The starting design is a helical minibinder of 64 residues, modelled with its first and third helices lying against a bacterial universal stress protein.

Target: MSDILIVGVHNPAHVSRTVDFAVSQAKKSGAELHFVQVIEWSPYSFHTAEELAERHKRRDQEIERALAIVKPIADKVNASGGTATCEVRHGHAGEILCEIAKNKKATQIVIGRTGSSSLTQRLLGGLAITLAQISPVPLTIVP

Starting design: GIENFNPKERKQFYKFVYDLMNQYFKLETLEEKKEFFKKFGKKVPEKFRDFFEAFKELELKAAQ

The two are predicted to dock like this:
């Protein structure tokens, strides 16, 4: 049974570096790749029921747009002889990636070092800090 | 509303919203959504009841 790498992709500016590393590792080991984009939300953003309902109304469109970015990455791997799948989820990226890793019995999570914010004082993004504390499997952070 | 909550109540509210959405975003059918609101509604604290009922009304109306 092949190893599975969960690859978190959520910042278009950093996607190529993270993907390239994960593909290289998968080629060496014969591992399968599962690309995940998490569309983050925060309970602190929703002070009214209308705000929450409005965000949920846009859920399918957000998933569709994110799939249009993530699916070609998986398709390219599959076309080159690898094995890749993808999915898009809403939620807290750290919790979602851990849940997916457990459900798929993945052997590793791979993420980029920086999140959607590029402020210099926060070079190690919140996702990387969270996963360092809670990941159920080895974590690789790609610069 | 939330502006009338003290810091402890605001923390409880954000946890409530977090729990609600983590369970609700997974649901796909109208039947699942109706059953979820029925079960989840039984444990909603009174101070968050107005928020919950407004959200439920908006979501069920949109799903019909």
């Amino acid at each position: 049974m092949s190893d599975i790498l969960i690859v978190g992709v959520h910042n278009p500016a950093h996607v190529s570096r993270t993907v390239d590393f994960a593909v290289s590792q998968a080629k060496k080991s014969g591992a399968e790749l599962h690309f995940v984009q998490v569309i983050e939300w925060s309970p602190y953003s929703f002070h009214t029921a209308e705000e929450l309902a409005e965000r949920h109304k846009r859920r399918d469109q957000e998933i569709e747009r994110a799939l249009a970015i993530v699916k070609p990455i998986a398709d390219k791997v599959n076309a080159s002889g690898g094995t890749a799948t993808c999915e898009v989820r809403h939620g807290h990226a750290g919790e979602i990636l851990c849940e997916i890793a457990k459900n798929k019995k993945a052997t590793q999570i791979v993420i980029g070092r920086t999140g959607s914010s590029s402020l210099t004082q926060r070079l190690l993004g919140g996702l990387a800090i969270t996963l360092a504390q809670i990941s159920p499997v080895p974590l690789t952070i790609v610069p | 509303g939330i502006e009338n909550f003290n810091p402890k109540e605001r923390k409880q509210f954000y946890k409530f919203v977090y729990d609600l959405m983590n369970q609700y975003f997974k649901l796909e059918t109208l039947e699942e959504k109706k059953e979820f609101f029925k079960k989840f509604g039984k444990k909603v604290p009174e101070k968050f009841r107005d928020f919950f009922e407004a959200f439920k009304e908006l979501e069920l109306k949109a799903a019909q």

The binder's first helix covers the target's loop residues Trp41, Pro43 and Tyr44 and reaches His56 and Arg59 on a target helix. Along the way, binder Tyr18 hydrogen-bonds to target Glu95. The binder's third helix follows the target from Thr48 to His56. All structures and effects described here come from a structural model, so they are plausible predictions that no experiment has checked.

What does Phe25Arg do to this design? Binder Phe25, late in the first helix, rests against target Trp41 and His56, while its backbone hydrogen-bonds to Arg59. Predicted affinity falls. The arginine lies along target Arg59 and comes close to Arg89, and binder Met21 gains contact with His56. The likely cost is trading aromatic packing for a positive charge among other positive charges.

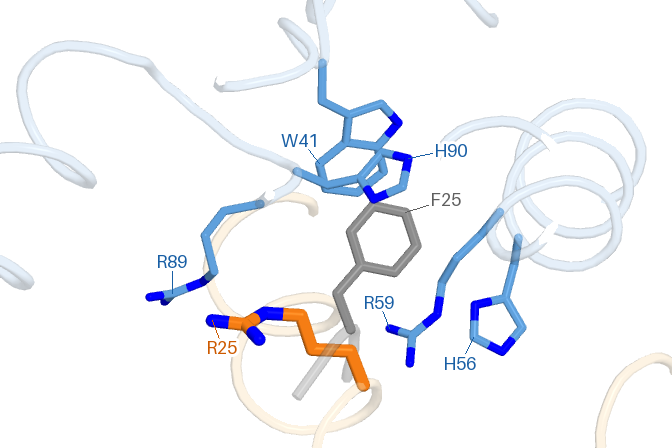
Phe25Arg, with the old side chain in gray, the new one in orange, and target Trp41, His56, Arg59, Arg89 and His90 in blue. Each close-up shows one of several predicted models, with close polar atoms joined by dashes; the text counts only contacts that most of the models share.

How does Met21Gln fare, one turn back along the helix, where the methionine touches target Trp41 and Leu52? Predicted binding is much weaker, and the model cannot place the binder reliably. Glutamine is about as long as methionine, so the trouble is probably a polar amide between two hydrophobic side chains.

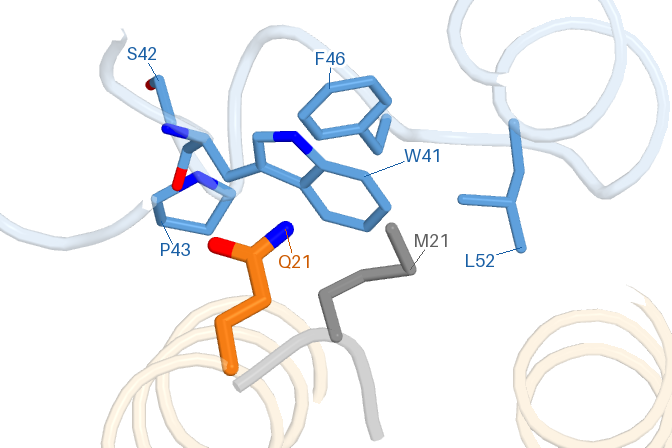
Met21Gln beside target Trp41, Pro43 and Leu52.

What about Met21Leu/Phe51Trp? This step changes the same methionine along with the third helix's Phe51, which covers target Thr48, Ala49 and Leu52. Predicted affinity falls sharply, and no dependable arrangement emerges. Both replacements are hydrophobic, which suggests that shape matters too, though neither edit can be blamed separately.

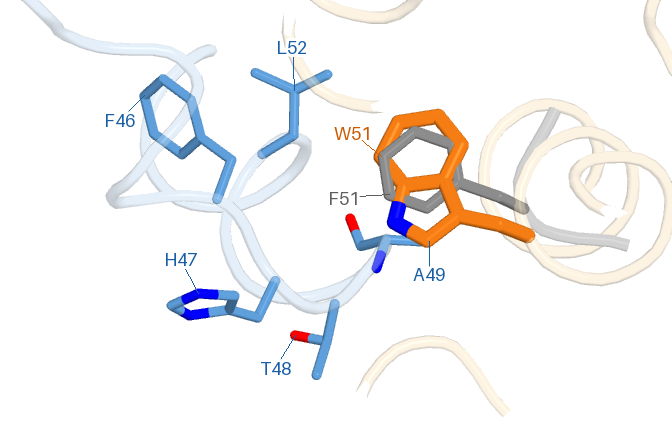
Phe51Trp with target Thr48, Ala49 and Leu52.

What follows from Tyr14Asp, where the first helix sets a tyrosine against target Pro43 and Tyr44? The variant is predicted to bind far worse, and its position on the target becomes uncertain. Proline and tyrosine rings are good partners for an aromatic face, which a short, charged aspartate presumably cannot replace.

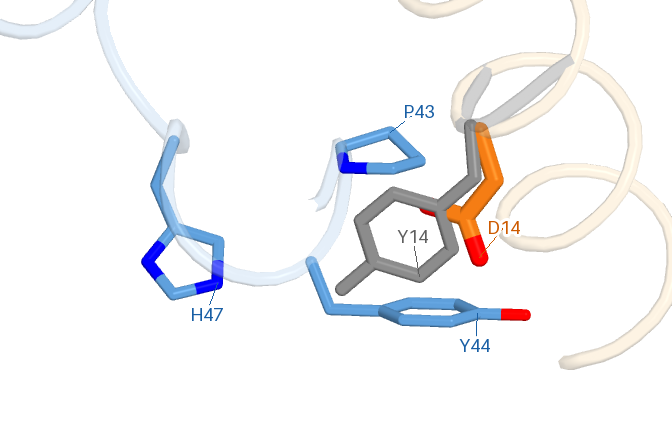
Tyr14Asp, laid onto the earlier design's pose, near target Pro43, Tyr44 and His47.

How does the design respond to Phe25Gly, which removes the ring that meets target Trp41 and His56? Predicted binding is reduced, with no clear placement for the binder. Glycine could in principle keep the backbone hydrogen bond to Arg59, so lost packing or a looser helix is the likelier cause.

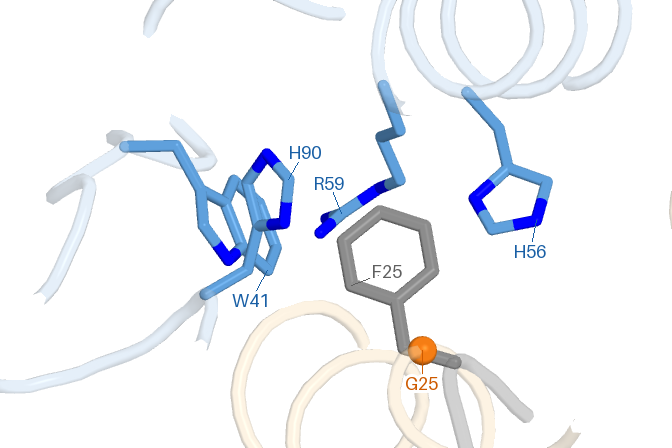
Phe25Gly among target Trp41, His56, Arg59 and His90.

What happens with Glu59Phe? This glutamate in the binder's third helix leans on target His56 and hydrogen-bonds to it. Predicted affinity decreases greatly, and the modelled complex is too uncertain to show new contacts. Either the missing hydrogen bond or the bulk of a rigid ring could be responsible.

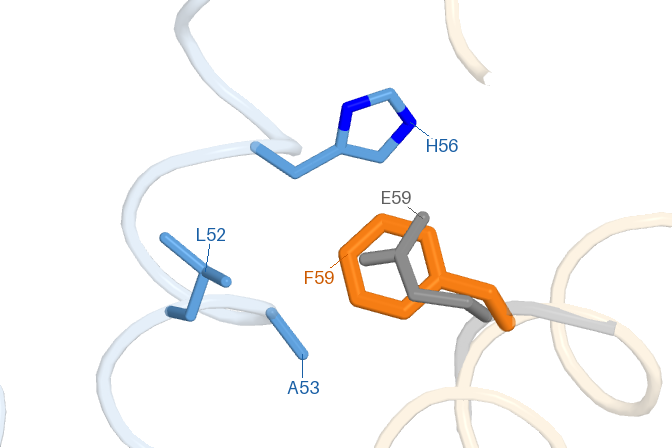
Glu59Phe next to target Leu52, Ala53 and His56.

And Phe55Tyr, which adds a hydroxyl to the third-helix ring touching target Leu52 and Ala53? Predicted binding is essentially unchanged. The tyrosine keeps both contacts and also reaches target Ala49, so there appears to be room for it. The edit is not carried forward from this step, and the starting design remains the current lead.

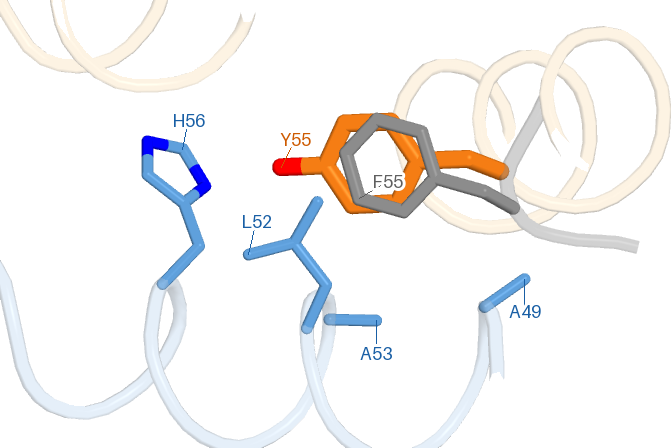
Phe55Tyr with target Ala49, Leu52 and Ala53.

What comes of Tyr14Arg/Phe51Tyr? These edits replace the binder ring on target Pro43 and Tyr44 and the one on Thr48, Ala49 and Leu52. Predicted binding is far weaker, and the binder finds no well-defined seat. The earlier aspartate result casts suspicion on losing Tyr14, but the new hydroxyl at position 51 may also contribute.

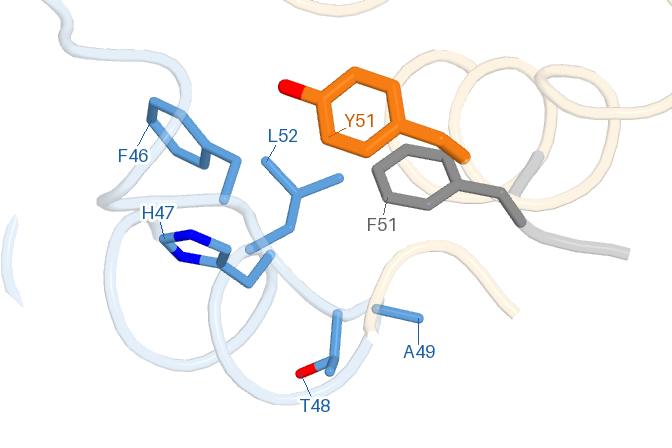
Phe51Tyr beside target Thr48, Ala49 and Leu52.

What is the effect of Glu28Lys, a charge reversal at a binder loop residue with no lasting target contact? Predicted affinity rises, and this variant becomes the current lead. The lysine only grazes target Arg59. Elsewhere, binder Val17 gains contact with target Trp41 and binder Met21 with His56, while binder Lys26 comes near the similarly charged Arg89. The first helix may settle a little differently, but the lysine's own contacts do not explain the gain.

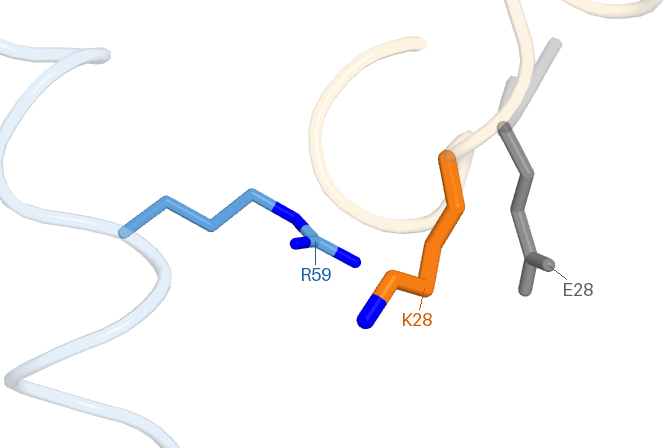
Glu28Lys and target Arg59.

How does Ile2Leu/Leu27Met compare with that lead? Both are binder loop positions, with Ile2 resting on target His47 and Leu27 just brushing Arg59. Predicted binding is improved, and both edits join Lys28 in the current lead. The new residues make much the same contacts as the old ones, so the reason is unclear and neither edit can take the credit alone.

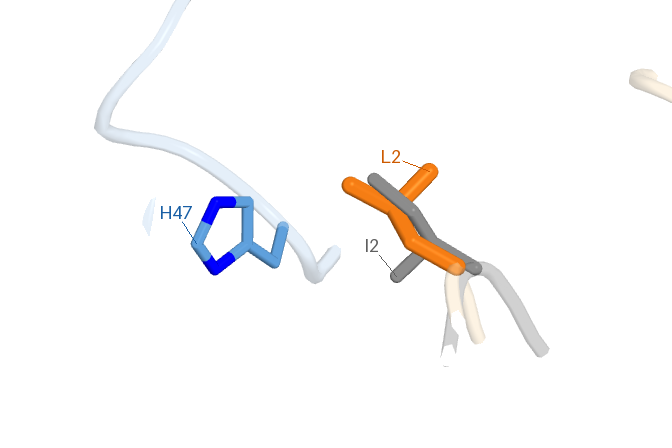
Ile2Leu beside target His47.

What does Glu59Met do, replacing the glutamate that hydrogen-bonds to target His56? Predicted affinity stays about level, and the current lead keeps its glutamate. Methionine lies against target Ala53 and His56, and binder Asn22 picks up contact with Trp41. The hydrogen bond therefore seems replaceable by flexible packing, which makes shape the likelier problem with the earlier phenylalanine.

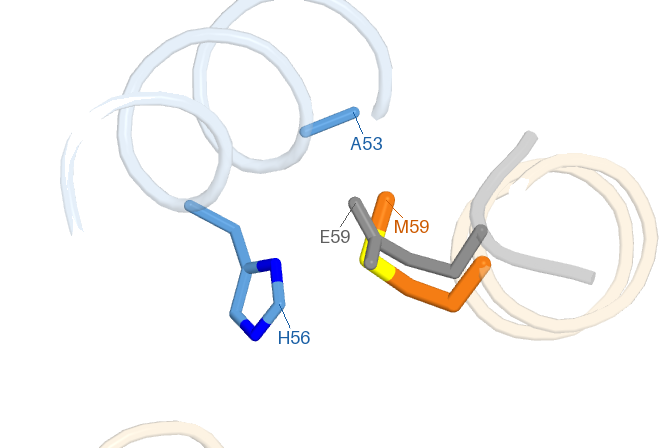
Glu59Met with target Ala53 and His56.

How does Phe25Gln turn out? In the current lead, Phe25 touches target Trp41, His56, Arg59 and His90 and retains its backbone bond to Arg59. Predicted affinity falls steeply. Glutamine merely skims His56, Arg59 and His90. Binder Tyr14 loses the packing and hydrogen bond it has by now formed with target His47, and binder Glu59 loses its bond to His56. The ring probably helps seat the wider interface.

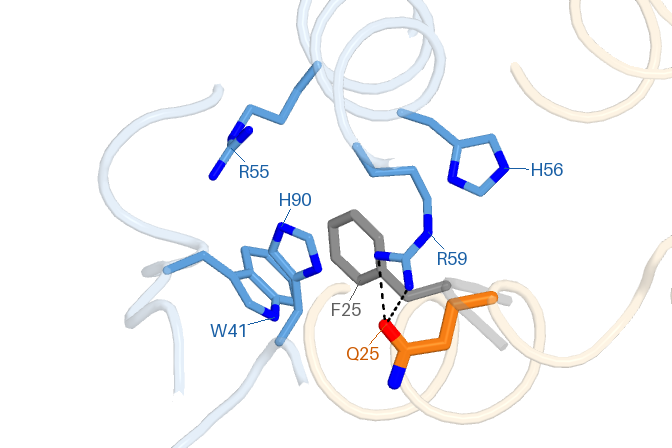
Phe25Gln among target Trp41, His56, Arg59 and His90.

What about Phe25His, which puts a different ring among the same four target residues? This variant is predicted to bind much worse. Histidine touches and hydrogen-bonds to Arg59 but gives up the other packing. Binder Tyr14 again parts from target His47, and binder Tyr18 loses its bond to Glu95. A smaller, polar ring apparently cannot stand in for phenylalanine's hydrophobic face.

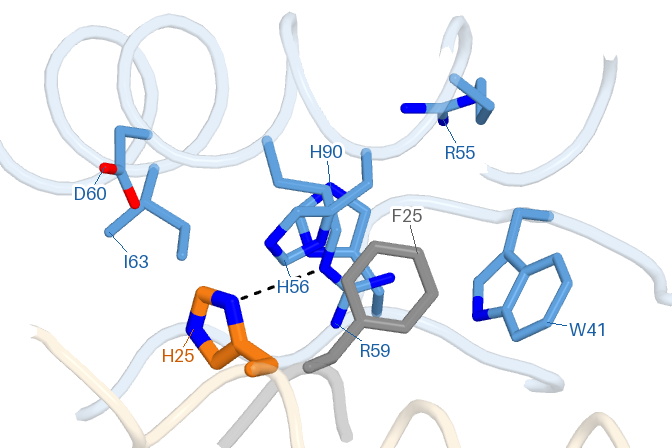
Phe25His with target Trp41, His56, Arg59 and His90.

What results from Phe13Lys/Lys28Asn? In the first helix, binder Phe13 has only glancing contact with target Phe46 and His47, as loop residue Lys28 does with Arg59. Predicted binding is greatly reduced. Lys13 still grazes the same pair, Asn28 makes no persistent contact, and binder Leu2 and Tyr14 both come away from target His47. Peripheral residues may help position those at the interface, although this step cannot say which edit matters.

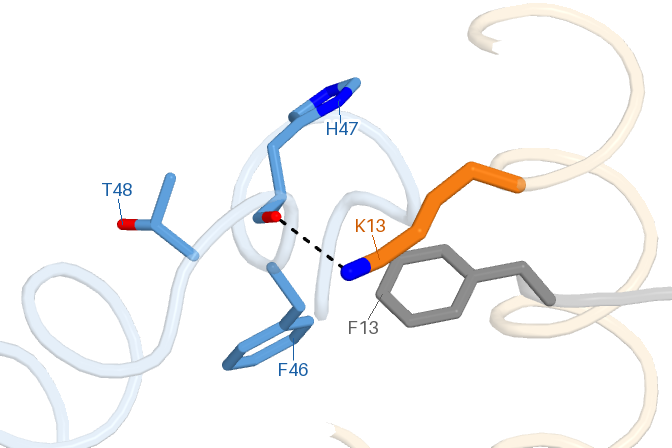
Phe13Lys near target Phe46, His47 and Thr48.

How does Phe55Tyr fare in the current lead, where the phenylalanine still sits on target Leu52 and Ala53? Predicted affinity increases, and the edit is kept. Tyrosine again adds contact with target Ala49, and this time the backbone of binder Met27 also hydrogen-bonds to Arg59. Since the same edit is neutral in the starting design, its value may depend on the loop edits made in between.

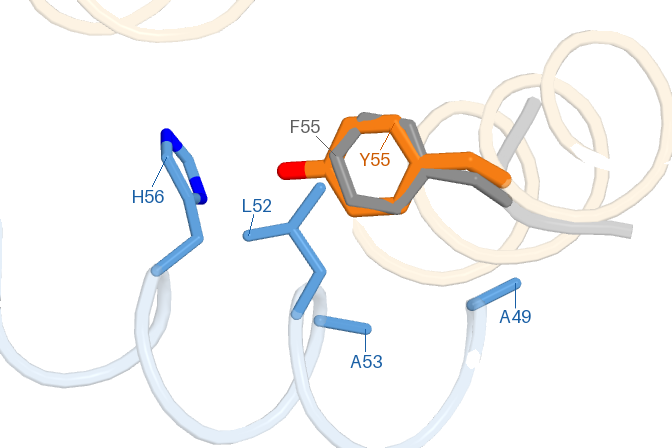
Phe55Tyr beside target Ala49, Leu52, Ala53 and His56.

What does Tyr14Met/Tyr55Ala bring? Binder Tyr14 lies against target Pro43, Tyr44 and His47, with a hydrogen bond to the histidine, while Tyr55 covers Ala49, Leu52 and Ala53. Predicted binding is much weaker, and the model offers no trustworthy complex. Taking a ring from each contacting helix probably removes too much packing, though the share of each is unknown.

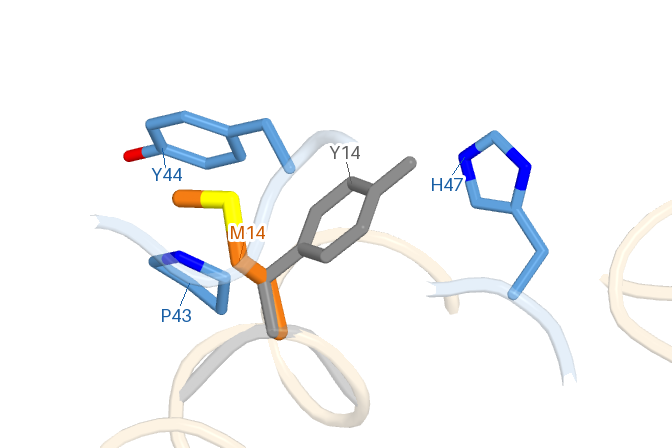
Tyr14Met, laid onto the earlier design's pose, with target Pro43, Tyr44 and His47.

And what of Leu2Ser/Lys28Pro in the binder's loops, where Leu2 rests on target His47 and Lys28 lightly meets Arg59? Predicted affinity decreases sharply, leaving the binder's placement unresolved. Serine offers little surface to the histidine, and proline may bend the loop after the first helix. Either or both could account for the loss.

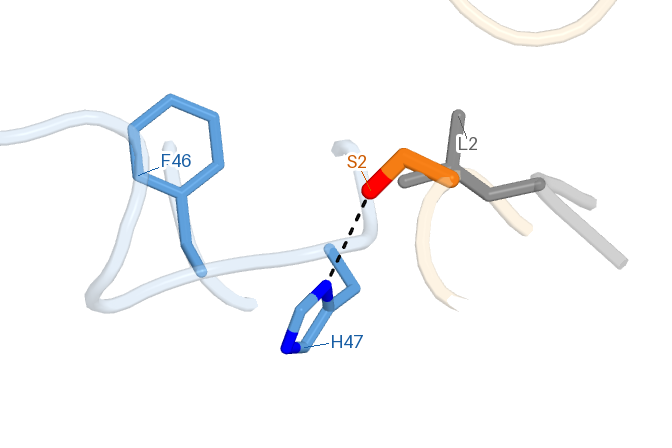
Leu2Ser near target Phe46 and His47.

The best design overall carries Ile2Leu/Leu27Met/Glu28Lys/Phe55Tyr. It is predicted to bind far better than the starting design, and its interface is modelled with confidence.

Final design: GLENFNPKERKQFYKFVYDLMNQYFKMKTLEEKKEFFKKFGKKVPEKFRDFFEAYKELELKAAQ

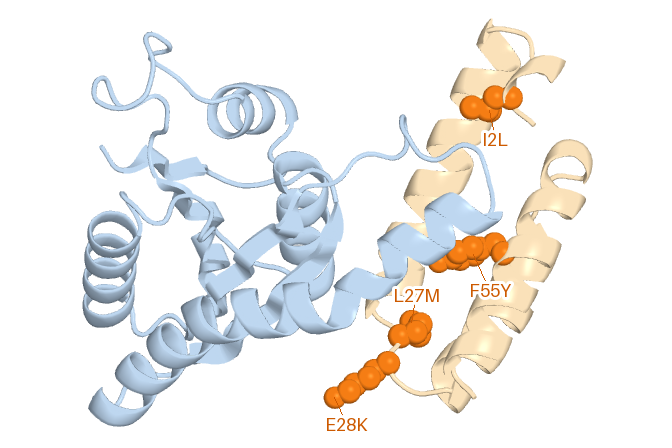
The whole final complex, with the target in pale blue, the binder in pale orange and the side chains that differ from the start as orange spheres.

For this target, the predictions favor a first helix that presents aromatic and hydrophobic side chains to the surface around Trp41 and Pro43. That means tyrosine at binder position 14, for target Pro43, Tyr44 and His47, and methionine at 21, for Trp41, Leu52 and His56. Position 25 does best with phenylalanine, which spans target Trp41, His56, Arg59 and His90 as none of its replacements does. Binder Tyr18 adds packing and hydrogen bonds to target Glu95 and the His92 backbone, and Asn22 bonds to Trp41, though no edit tests either.

On the third helix, the predictions favor phenylalanine at 51 and tyrosine at 55 over target Ala49 and Leu52, with the untested Leu58 alongside. The evidence for position 51 comes only from paired edits. Position 59 accepts a flexible glutamate or methionine against target His56. In the binder's loops, the favored combination is Leu2 on target His47, with Met27 and Lys28 near Arg59.

The predictions argue against polar, charged or missing side chains at binder position 25, a polar amide at 21, a charge at 14 and a bulky ring at 59. They also call for care at the rim, where paired edits at 13 and 28, or at 2 and 28, cost a great deal of predicted affinity.